What is the target? It is the tRNA nuclease CdiA C-terminal domain-containing protein from Coleofasciculus chthonoplastes, or possibly one domain of it. CdiA proteins are known for carrying toxic C-terminal domains into neighbouring bacteria.

The target's sequence: MAEIANISDEAERLSALKKLEDLARKKRVKLDQARIDKLDEGIAKLDQEIADGKIPIDPADLAWLNKNHRHKELAFDFATKRYKIKEAKVALAAEGSGVIKGPARRPADIDPDIIDGNGFGWDIKSYEPGKNPQEIANDLLTYAKGEDILADLTGLSAAERTMVENLVKSGLTPDHKQIKFAFIP

The binder is a 67-residue minibinder with two helices that meet the target, and the first incumbent is this starting design: NEFDGVDLTNLTDERLHNLFPRVKAFHDERYAALTASGDREAKARWFNGEGLELFQLMARIIAKLMQ

The two are predicted to dock like this:
């Protein structure tokens, strides 16, 4: 990293760019370990509070968390210091279906909600039955002006999902970031 | 481009690390498209203009990550 250089020679600049990419990869390994350490510290504290009866939790949710440590890592939200189980399930479903590249991971930061295997950050928005499809599409388009959005439409009928997806597609502009759709099986 | 004027000062290491591949993907897409076009003059103009600026941004990201 000796030179930020006006490298005008194509071969030299491509070689320097490869070196930058290699350094980024090495730093990513260290950052990933620090992120895992921070998550495990927070998880241990939260699990103790749950065991002490200080934080209520649905027994089915606790069972799901205990099936796989990765479930806890994906669910642990740094902003609230609480498990966000629906968000973790959305991330796993999006990864499993190929909507995002795996492995999905929780950042050691307040945002985004999830980071995918390509390094893209995603904010997760979940919608329940009863909300008008046009209102859902408008909401997603508003959020996508600022963030890449992973929209969970699991609670909607197939017809409602199609309406939302079509309305989003017709409303997208170059000012919007990405909107992708996920479904928990 | 979406990276014009980006301020690295207050970005955490996690955010810097996430930014780098986005800048590189944008750079590489333009580089590949210009290479495939066969328009050597357009490629050279880009390489010495926007392409250089994107490279320098990537170098600044790495420099900040390494401090």
């Amino acid at each position: 990293m000796a030179e930020i250089a006006n490298i005008s020679d194509e071969a030299e600049r491509l070689s320097a760019l490869k070196k930058l990419e290699d350094l980024a990869r090495k730093k990513r390994v260290k950052l990933d370990q620090a992120r895992i350490d921070k998550l495990d510290e927070g998880i241990a504290k939260l699990d103790q509070e749950i065991a002490d009866g200080k934080i209520p939790i649905d027994p089915a949710d606790l069972a799901w968390l205990n099936k796989n440590h990765r479930h806890k890592e994906l669910a642990f939200d740094f902003a609230t210091k609480r498990y966000k189980i629906k968000e973790a399930k959305v991330a796993l479903a999006a990864e499993g279906s190929g909507v995002i590249k795996g492995p999905a991971r929780r950042p050691a930061d307040i945002d985004p909600d999830i980071i995918d295997g390509n390094g893209f950050g995603w904010d997760i928005k979940s919608y329940e039955p009863g909300k008008n499809p046009q209102e859902i599409a408008n909401d997603l388009l508003t959020y996508a002006k600022g963030e890449d959005i992973l929209a969970d439409l699991t609670g909607l009928s197939a017809a409602e999902r199609t309406m939302v997806e079509n309305l989003v597609k017709s409303g997208l502009t170059p000012d919007h970031k990405q909107i992708k759709f996920a479904f928990i099986p | 481009n979406e990276f014009d004027g980006v301020d690295l000062t207050n970005l955490t290491d996690e955010r810097l690390h996430n930014l780098f591949p986005r800048v590189k993907a944008f750079h590489d897409e333009r580089y590949a498209a210009l290479t495939a076009s066969g328009d050597r003059e357009a490629k050279a103009r880009w390489f010495n203009g926007e392409g250089l600026e994107l490279f320098q941004l990537m170098a600044r990201i790495i420099a900040k990550l390494m401090q």

Where does the binder sit? On the target's helices it faces a greasy strip that includes L14, A16, L17, L20, L23 and A24, edged by the charged residues D9, E10, R13, E21, K27 and R28. Beside that lies a patch of loops and strands, with R105, P107, A108, D109, D111, I115, G119 and F120.

How is each answer reached? Structures and outcomes alike are computed, not measured: every verdict on binding reflects how a structure prediction model rates the interface. Each round edits the incumbent, and an edit is carried forward only if the result is predicted to bind better.

## Round 1: F47N

When compared with the incumbent, does the F47N version, edited on the binder's helix 2, improve binding to the target?

Prediction: No, binding declines. In the incumbent, F47 lies against the target's S8, D9, E10 and R13, and its backbone hydrogen-bonds to R13. With N47 the model settles on no reliable placement, so the new contacts can't be read. A likely reason is that asparagine is smaller and polar, and gives up the ring's greasy surface. The incumbent stays.

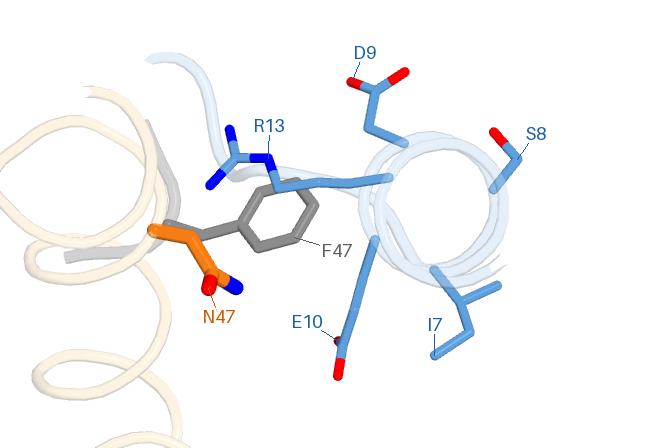
Close-up of F47N, with the old side chain gray, the new one orange and target residues I7, S8, D9, E10 and R13 blue. These views use one predicted model apiece and draw its polar contacts as dashes; only those that persist from model to model count as bonds in the text.

## Round 2: F47A and L52M

In the computational model, do F47A and L52M, both on helix 2, tighten or loosen the complex with the target?

Prediction: They loosen the complex. F47 covers S8, D9, E10 and R13 on the target, while L52 rests on N6 and R13. The edited pair gets no trustworthy placement. Alanine removes most of the bulk at 47, which may be the larger loss, since methionine is still greasy and long. The two edits are only tried together, though, so neither can be blamed alone. The incumbent stays.

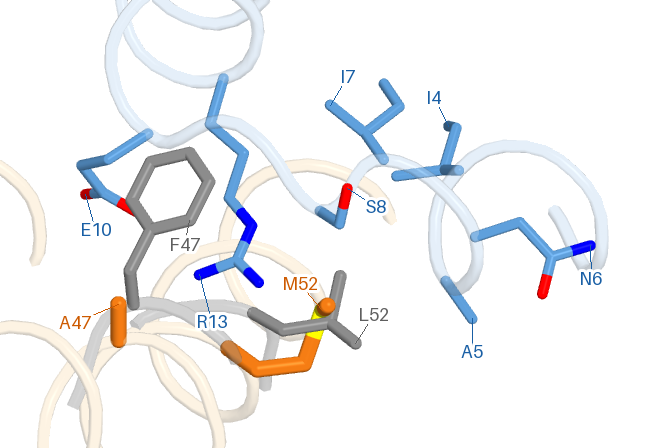
Close-up of F47A and L52M, with target residues I4, A5, N6, I7, S8, E10 and R13.

## Round 3: H27I

Does H27I, on helix 1, render the binder less effective at binding the target?

Prediction: Yes, much less effective. Yet H27 has only a marginal contact with the target's L17, and the edited version has no dependable placement to compare. So small a contact doesn't explain so large a drop, and the cause stays open. The incumbent is unchanged.

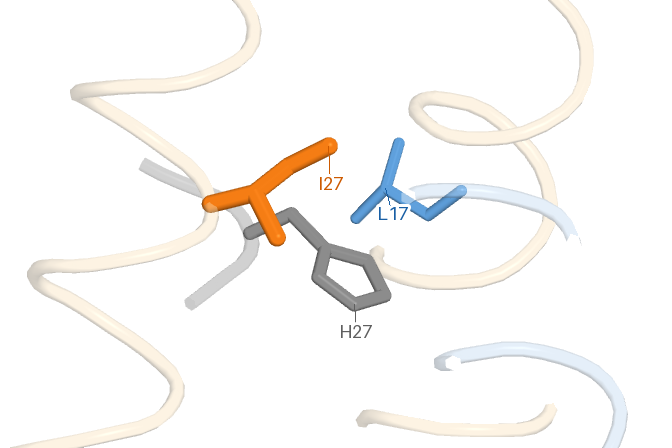
Close-up of H27I, with target residue L17.

## Round 4: E14R and R22A

When compared with the incumbent, does the version with E14R and R22A, both on helix 1, improve binding to the target?

Prediction: No, binding declines. E14 sits against the target's L31 and I115. R22 lies over F120, although its positive charge is also close to that of the target's K177. The model finds no firm placement for the edited binder. Alanine is probably too short to cover F120 as arginine does, but the edits come as a pair and their shares can't be separated. The incumbent stays.

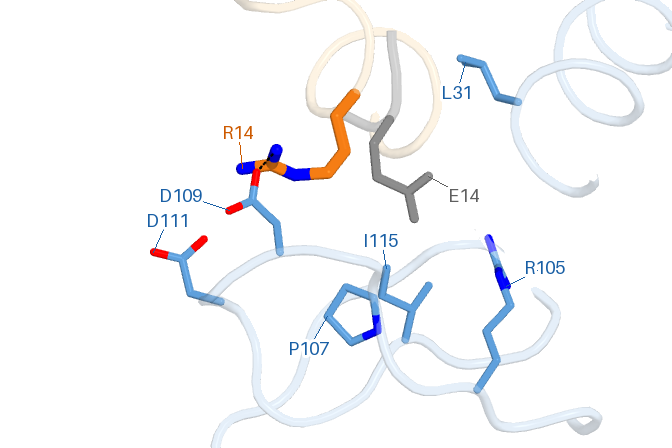
Close-up of E14R, with target residues L31, R105, P107, D109, D111 and I115.

## Round 5: H17S and I62V

In the computational model, do H17S on helix 1 and I62V on helix 2 tighten or loosen the complex with the target?

Prediction: They tighten the complex. This comes despite direct losses: H17 hydrogen-bonds to the target's R28 and lies on R28 and L31, whereas S17 only grazes them. V62 keeps L20 and L23 but gives up M1 and A24. Nearby, the binder's D13 now rests on L31, and E14 trades I115 for A108 and a hydrogen bond to the backbone of D109. Perhaps less bulk leaves the neighbours more room, though the pair hides which edit matters. Both are carried forward in the new incumbent.

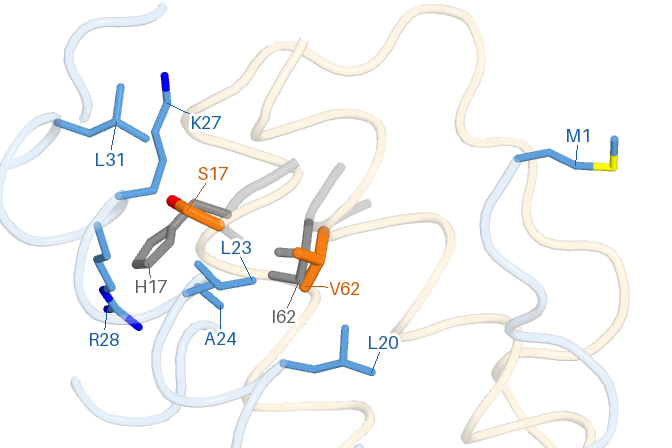
Close-up of I62V and H17S, with target residues M1, L20, L23, A24, K27, R28 and L31.

## Round 6: R30E

Does R30E, on helix 1, render the binder less effective at binding the target?

Prediction: No, more effective. The edit reverses the charge from positive to negative, yet neither R30 nor E30 holds a steady contact with the target. The contacts therefore don't explain the gain. E30 is carried forward, and this version becomes the incumbent.

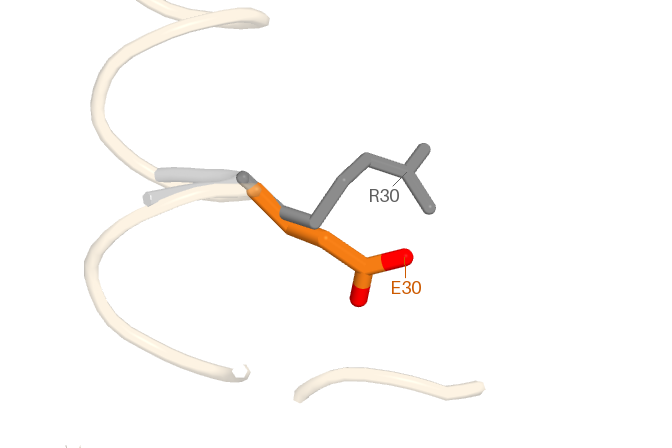
Close-up of R30E, where no target residue is close enough to be drawn.

## Round 7: F55R

When compared with the incumbent, does the F55R version, edited on helix 2, improve binding to the target?

Prediction: No, binding declines. F55 is set among the target's I4, R13, A16, L17 and L20, while R55 merely skims R13 and L20. The binder's N18 gains a hydrogen bond to the target's R28 and F47 reaches L14, but T12 and E14 lose their hydrogen bonds at D109. The likely reason is that a charged side chain is a poor substitute for an aromatic ring on a mostly greasy surface. The incumbent stays.

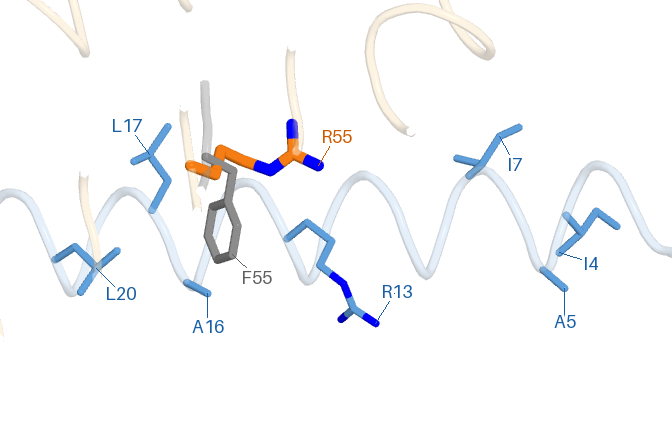
Close-up of F55R, with target residues I4, A5, I7, R13, A16, L17 and L20.

## Round 8: R22H

In the computational model, does R22H, on helix 1, tighten or loosen the complex with the target?

Prediction: It loosens the complex. R22 covers both G119 and F120 on the target, and H22 keeps only F120. The binder's N18 also loses its hydrogen bond to R105. Histidine is shorter than arginine, which may be why it covers less. The incumbent stays.

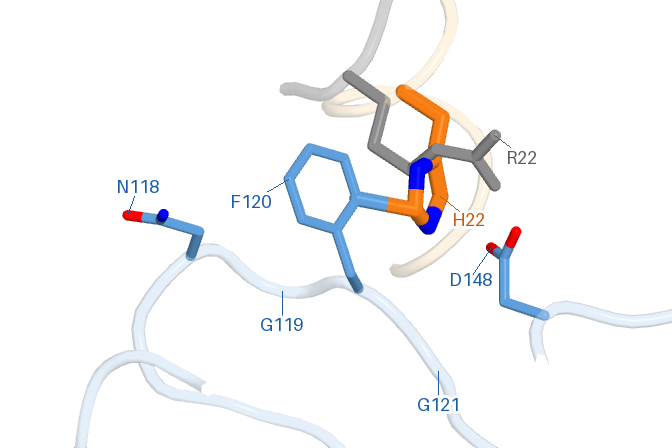
Close-up of R22H, with target residues N118, G119, F120, G121 and D148.

## Round 9: S17A

Does S17A, on helix 1, render the binder less effective at binding the target?

Prediction: No; about equally effective. S17 only grazes the target's R28 and L31, and A17 rests a little more firmly on R28. The binder's N18 also picks up I115. One small side chain replaces another, so a small effect is reasonable. With no gain, the edit isn't kept and S17 remains in the incumbent.

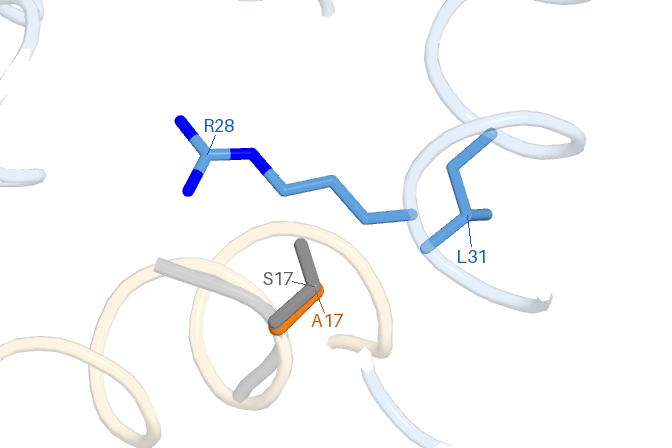
Close-up of S17A, with target residues R28 and L31.

## Round 10: P21I

When compared with the incumbent, does the P21I version, edited on helix 1, improve binding to the target?

Prediction: Yes, binding improves. P21 only brushes the target's R28, while I21 lies against both R28 and N118. The cost is at D109, where the binder's T12 and E14 lose their hydrogen bonds. Isoleucine's larger greasy side chain probably covers more of the target, and that may outweigh the loss. I21 is carried forward in the new incumbent.

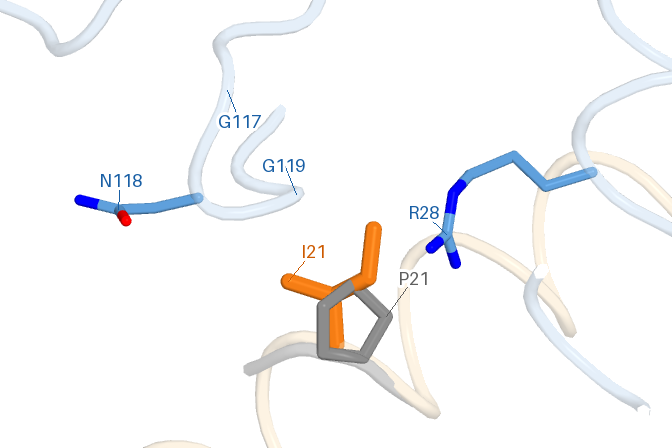
Close-up of P21I, with target residues R28, G117, N118 and G119.

## Round 11: L65N

In the computational model, does L65N, on helix 2, tighten or loosen the complex with the target?

Prediction: Neither; the modelled complex is about as strong as before. L65 rests on the target's K27, and its backbone hydrogen-bonds to the same residue. N65 does both as well. Because that hydrogen bond comes from the backbone, it needs no particular side chain, which probably explains the tolerance. Elsewhere, T12 and E14 regain hydrogen bonds at D109, though E14 then sits close to a like charge. The incumbent stays.

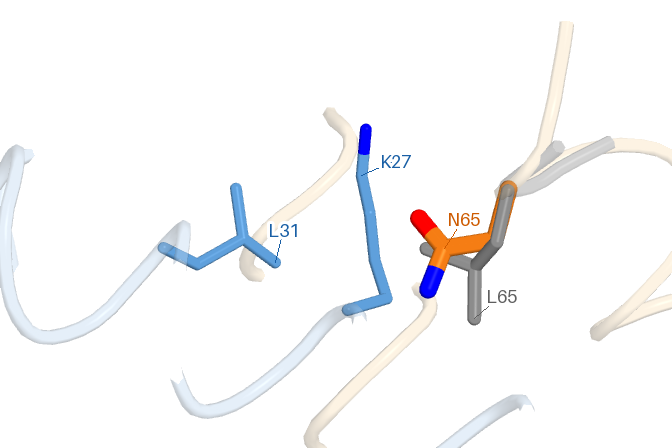
Close-up of L65N, with target residues K27 and L31.

## Round 12: S17Y and N18F

Do S17Y and N18F, neighbours on helix 1, render the binder less effective at binding the target?

Prediction: Yes, much less effective. The contacts alone don't foretell this. Y17 lies on the target's A24 and R28 and hydrogen-bonds to R28, where S17 barely touches. F18 reaches I115 and keeps G119, but N18's hydrogen bond to R105 is gone, and I21 comes away from R28. Two bulky rings side by side may crowd this stretch, though the pair doesn't show which does the harm. The incumbent stays.

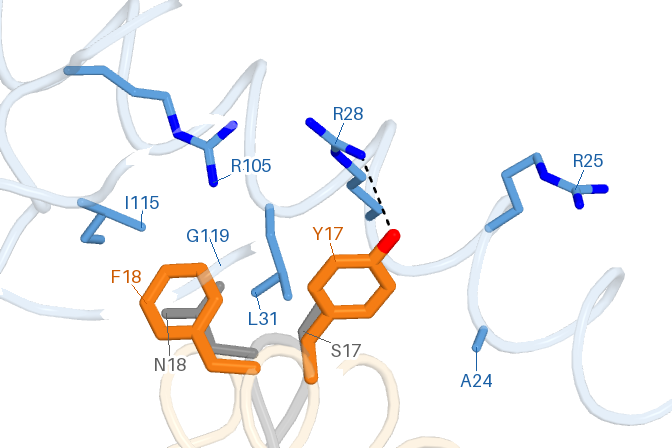
Close-up of N18F and S17Y, with target residues A24, R25, R28, L31, R105, I115 and G119.

## Round 13: D28R

When compared with the incumbent, does the D28R version, edited on helix 1, improve binding to the target?

Prediction: No, binding is on a par. D28 has only a slight contact with the target's L17, and the binder's new arginine has no steady one. Other contacts go too: N18 loses its hydrogen bond to R105, and K24 loses L17 and its salt bridge with E21. Why these losses cost nothing overall isn't clear from the contacts. The incumbent stays.

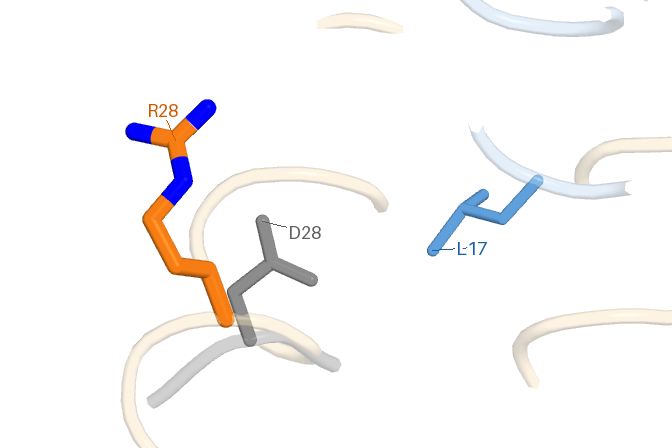
Close-up of D28R, with target residue L17.

## Round 14: T12K and K43N

In the computational model, do T12K, in the loop before helix 1, and K43N, on helix 2, tighten or loosen the complex with the target?

Prediction: Neither; the modelled complex is about as strong as before. T12 barely reaches the target's D109, whereas K12 forms a salt bridge with it. K43 has a salt bridge with E10, and N43 has no steady contact. E14 also loses P107 and a hydrogen bond to the backbone of A108. One charge pairing gained and one lost may roughly cancel, but neither edit is tried alone. The incumbent stays.

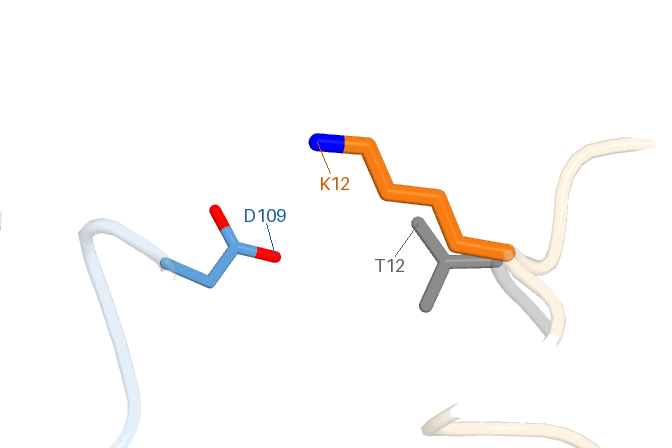
Close-up of T12K, with target residue D109.

## Round 15: R15L

Does R15L, on helix 1, render the binder less effective at binding the target?

Prediction: Yes, much less effective. R15 forms salt bridges with the target's D109 and D111, and its side chain also hydrogen-bonds to the backbone of D111. L15 has no steady contact at all. Leucine carries no charge, so it can't answer the two acids, which is the likely reason for the drop. The incumbent stays.

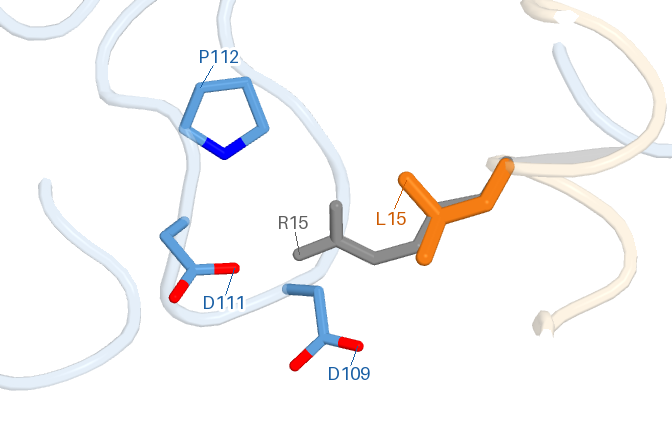
Close-up of R15L, with target residues D109, D111 and P112.

## Round 16: F47I

When compared with the incumbent, does the F47I version, edited on helix 2, improve binding to the target?

Prediction: No, binding is on a par. F47 covers D9, E10 and R13 on the target, while I47 covers only E10. The backbone hydrogen bond to R13 survives. Isoleucine is still greasy and fairly bulky, which may be enough here, where asparagine in round 1 is not. The incumbent stays.

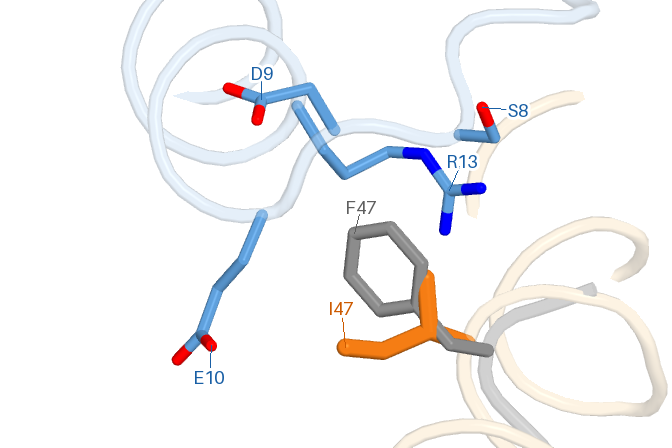
Close-up of F47I, with target residues S8, D9, E10 and R13.

## The overall best

Which design leads after the last round? It is the incumbent from round 10, which carries H17S, I62V, R30E and P21I. It is predicted to bind far better than the starting design, and its modelled interface is a confident one.

The best design's sequence: NEFDGVDLTNLTDERLSNLFIRVKAFHDEEYAALTASGDREAKARWFNGEGLELFQLMARIVAKLMQ

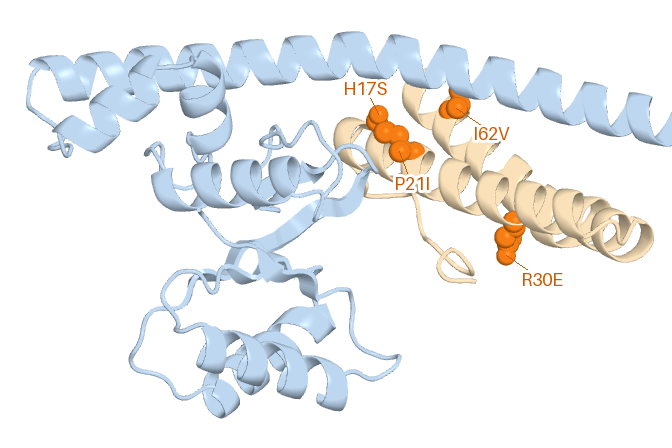
The whole final complex, with the target pale blue, the binder pale orange and the side chains that differ from the start shown as orange spheres.

## What this target wants from a binder

Which positions carry the interface? On helix 2, F47, L52, F55, M58, V62 and M66 lie along the target's helices. The predictions favor a large greasy side chain at 55, where arginine does worse. At 47, phenylalanine and isoleucine are about equal, while asparagine does worse, as does alanine when paired with L52M.

What does helix 1 need? Position 15 calls for arginine, facing the target's D109 and D111; losing that charge is among the costliest edits. Position 22 also favors arginine over histidine, beside G119 and F120. At 21, isoleucine is preferred to proline. K24 and Y31 pair with E21 and E10 in the model, but no round edits them.

Where is there freedom? Position 17 accepts serine or alanine equally, and 65 accepts leucine or asparagine. D28R costs nothing on its own, and neither does T12K joined with K43N.

What is best avoided? The predictions speak against bulky rings at 17 and 18 together, and against isoleucine at 27, for reasons the contacts don't reveal. Glutamate at 30 is favored, equally without a visible cause. Whether any of these designs really binds is still unknown.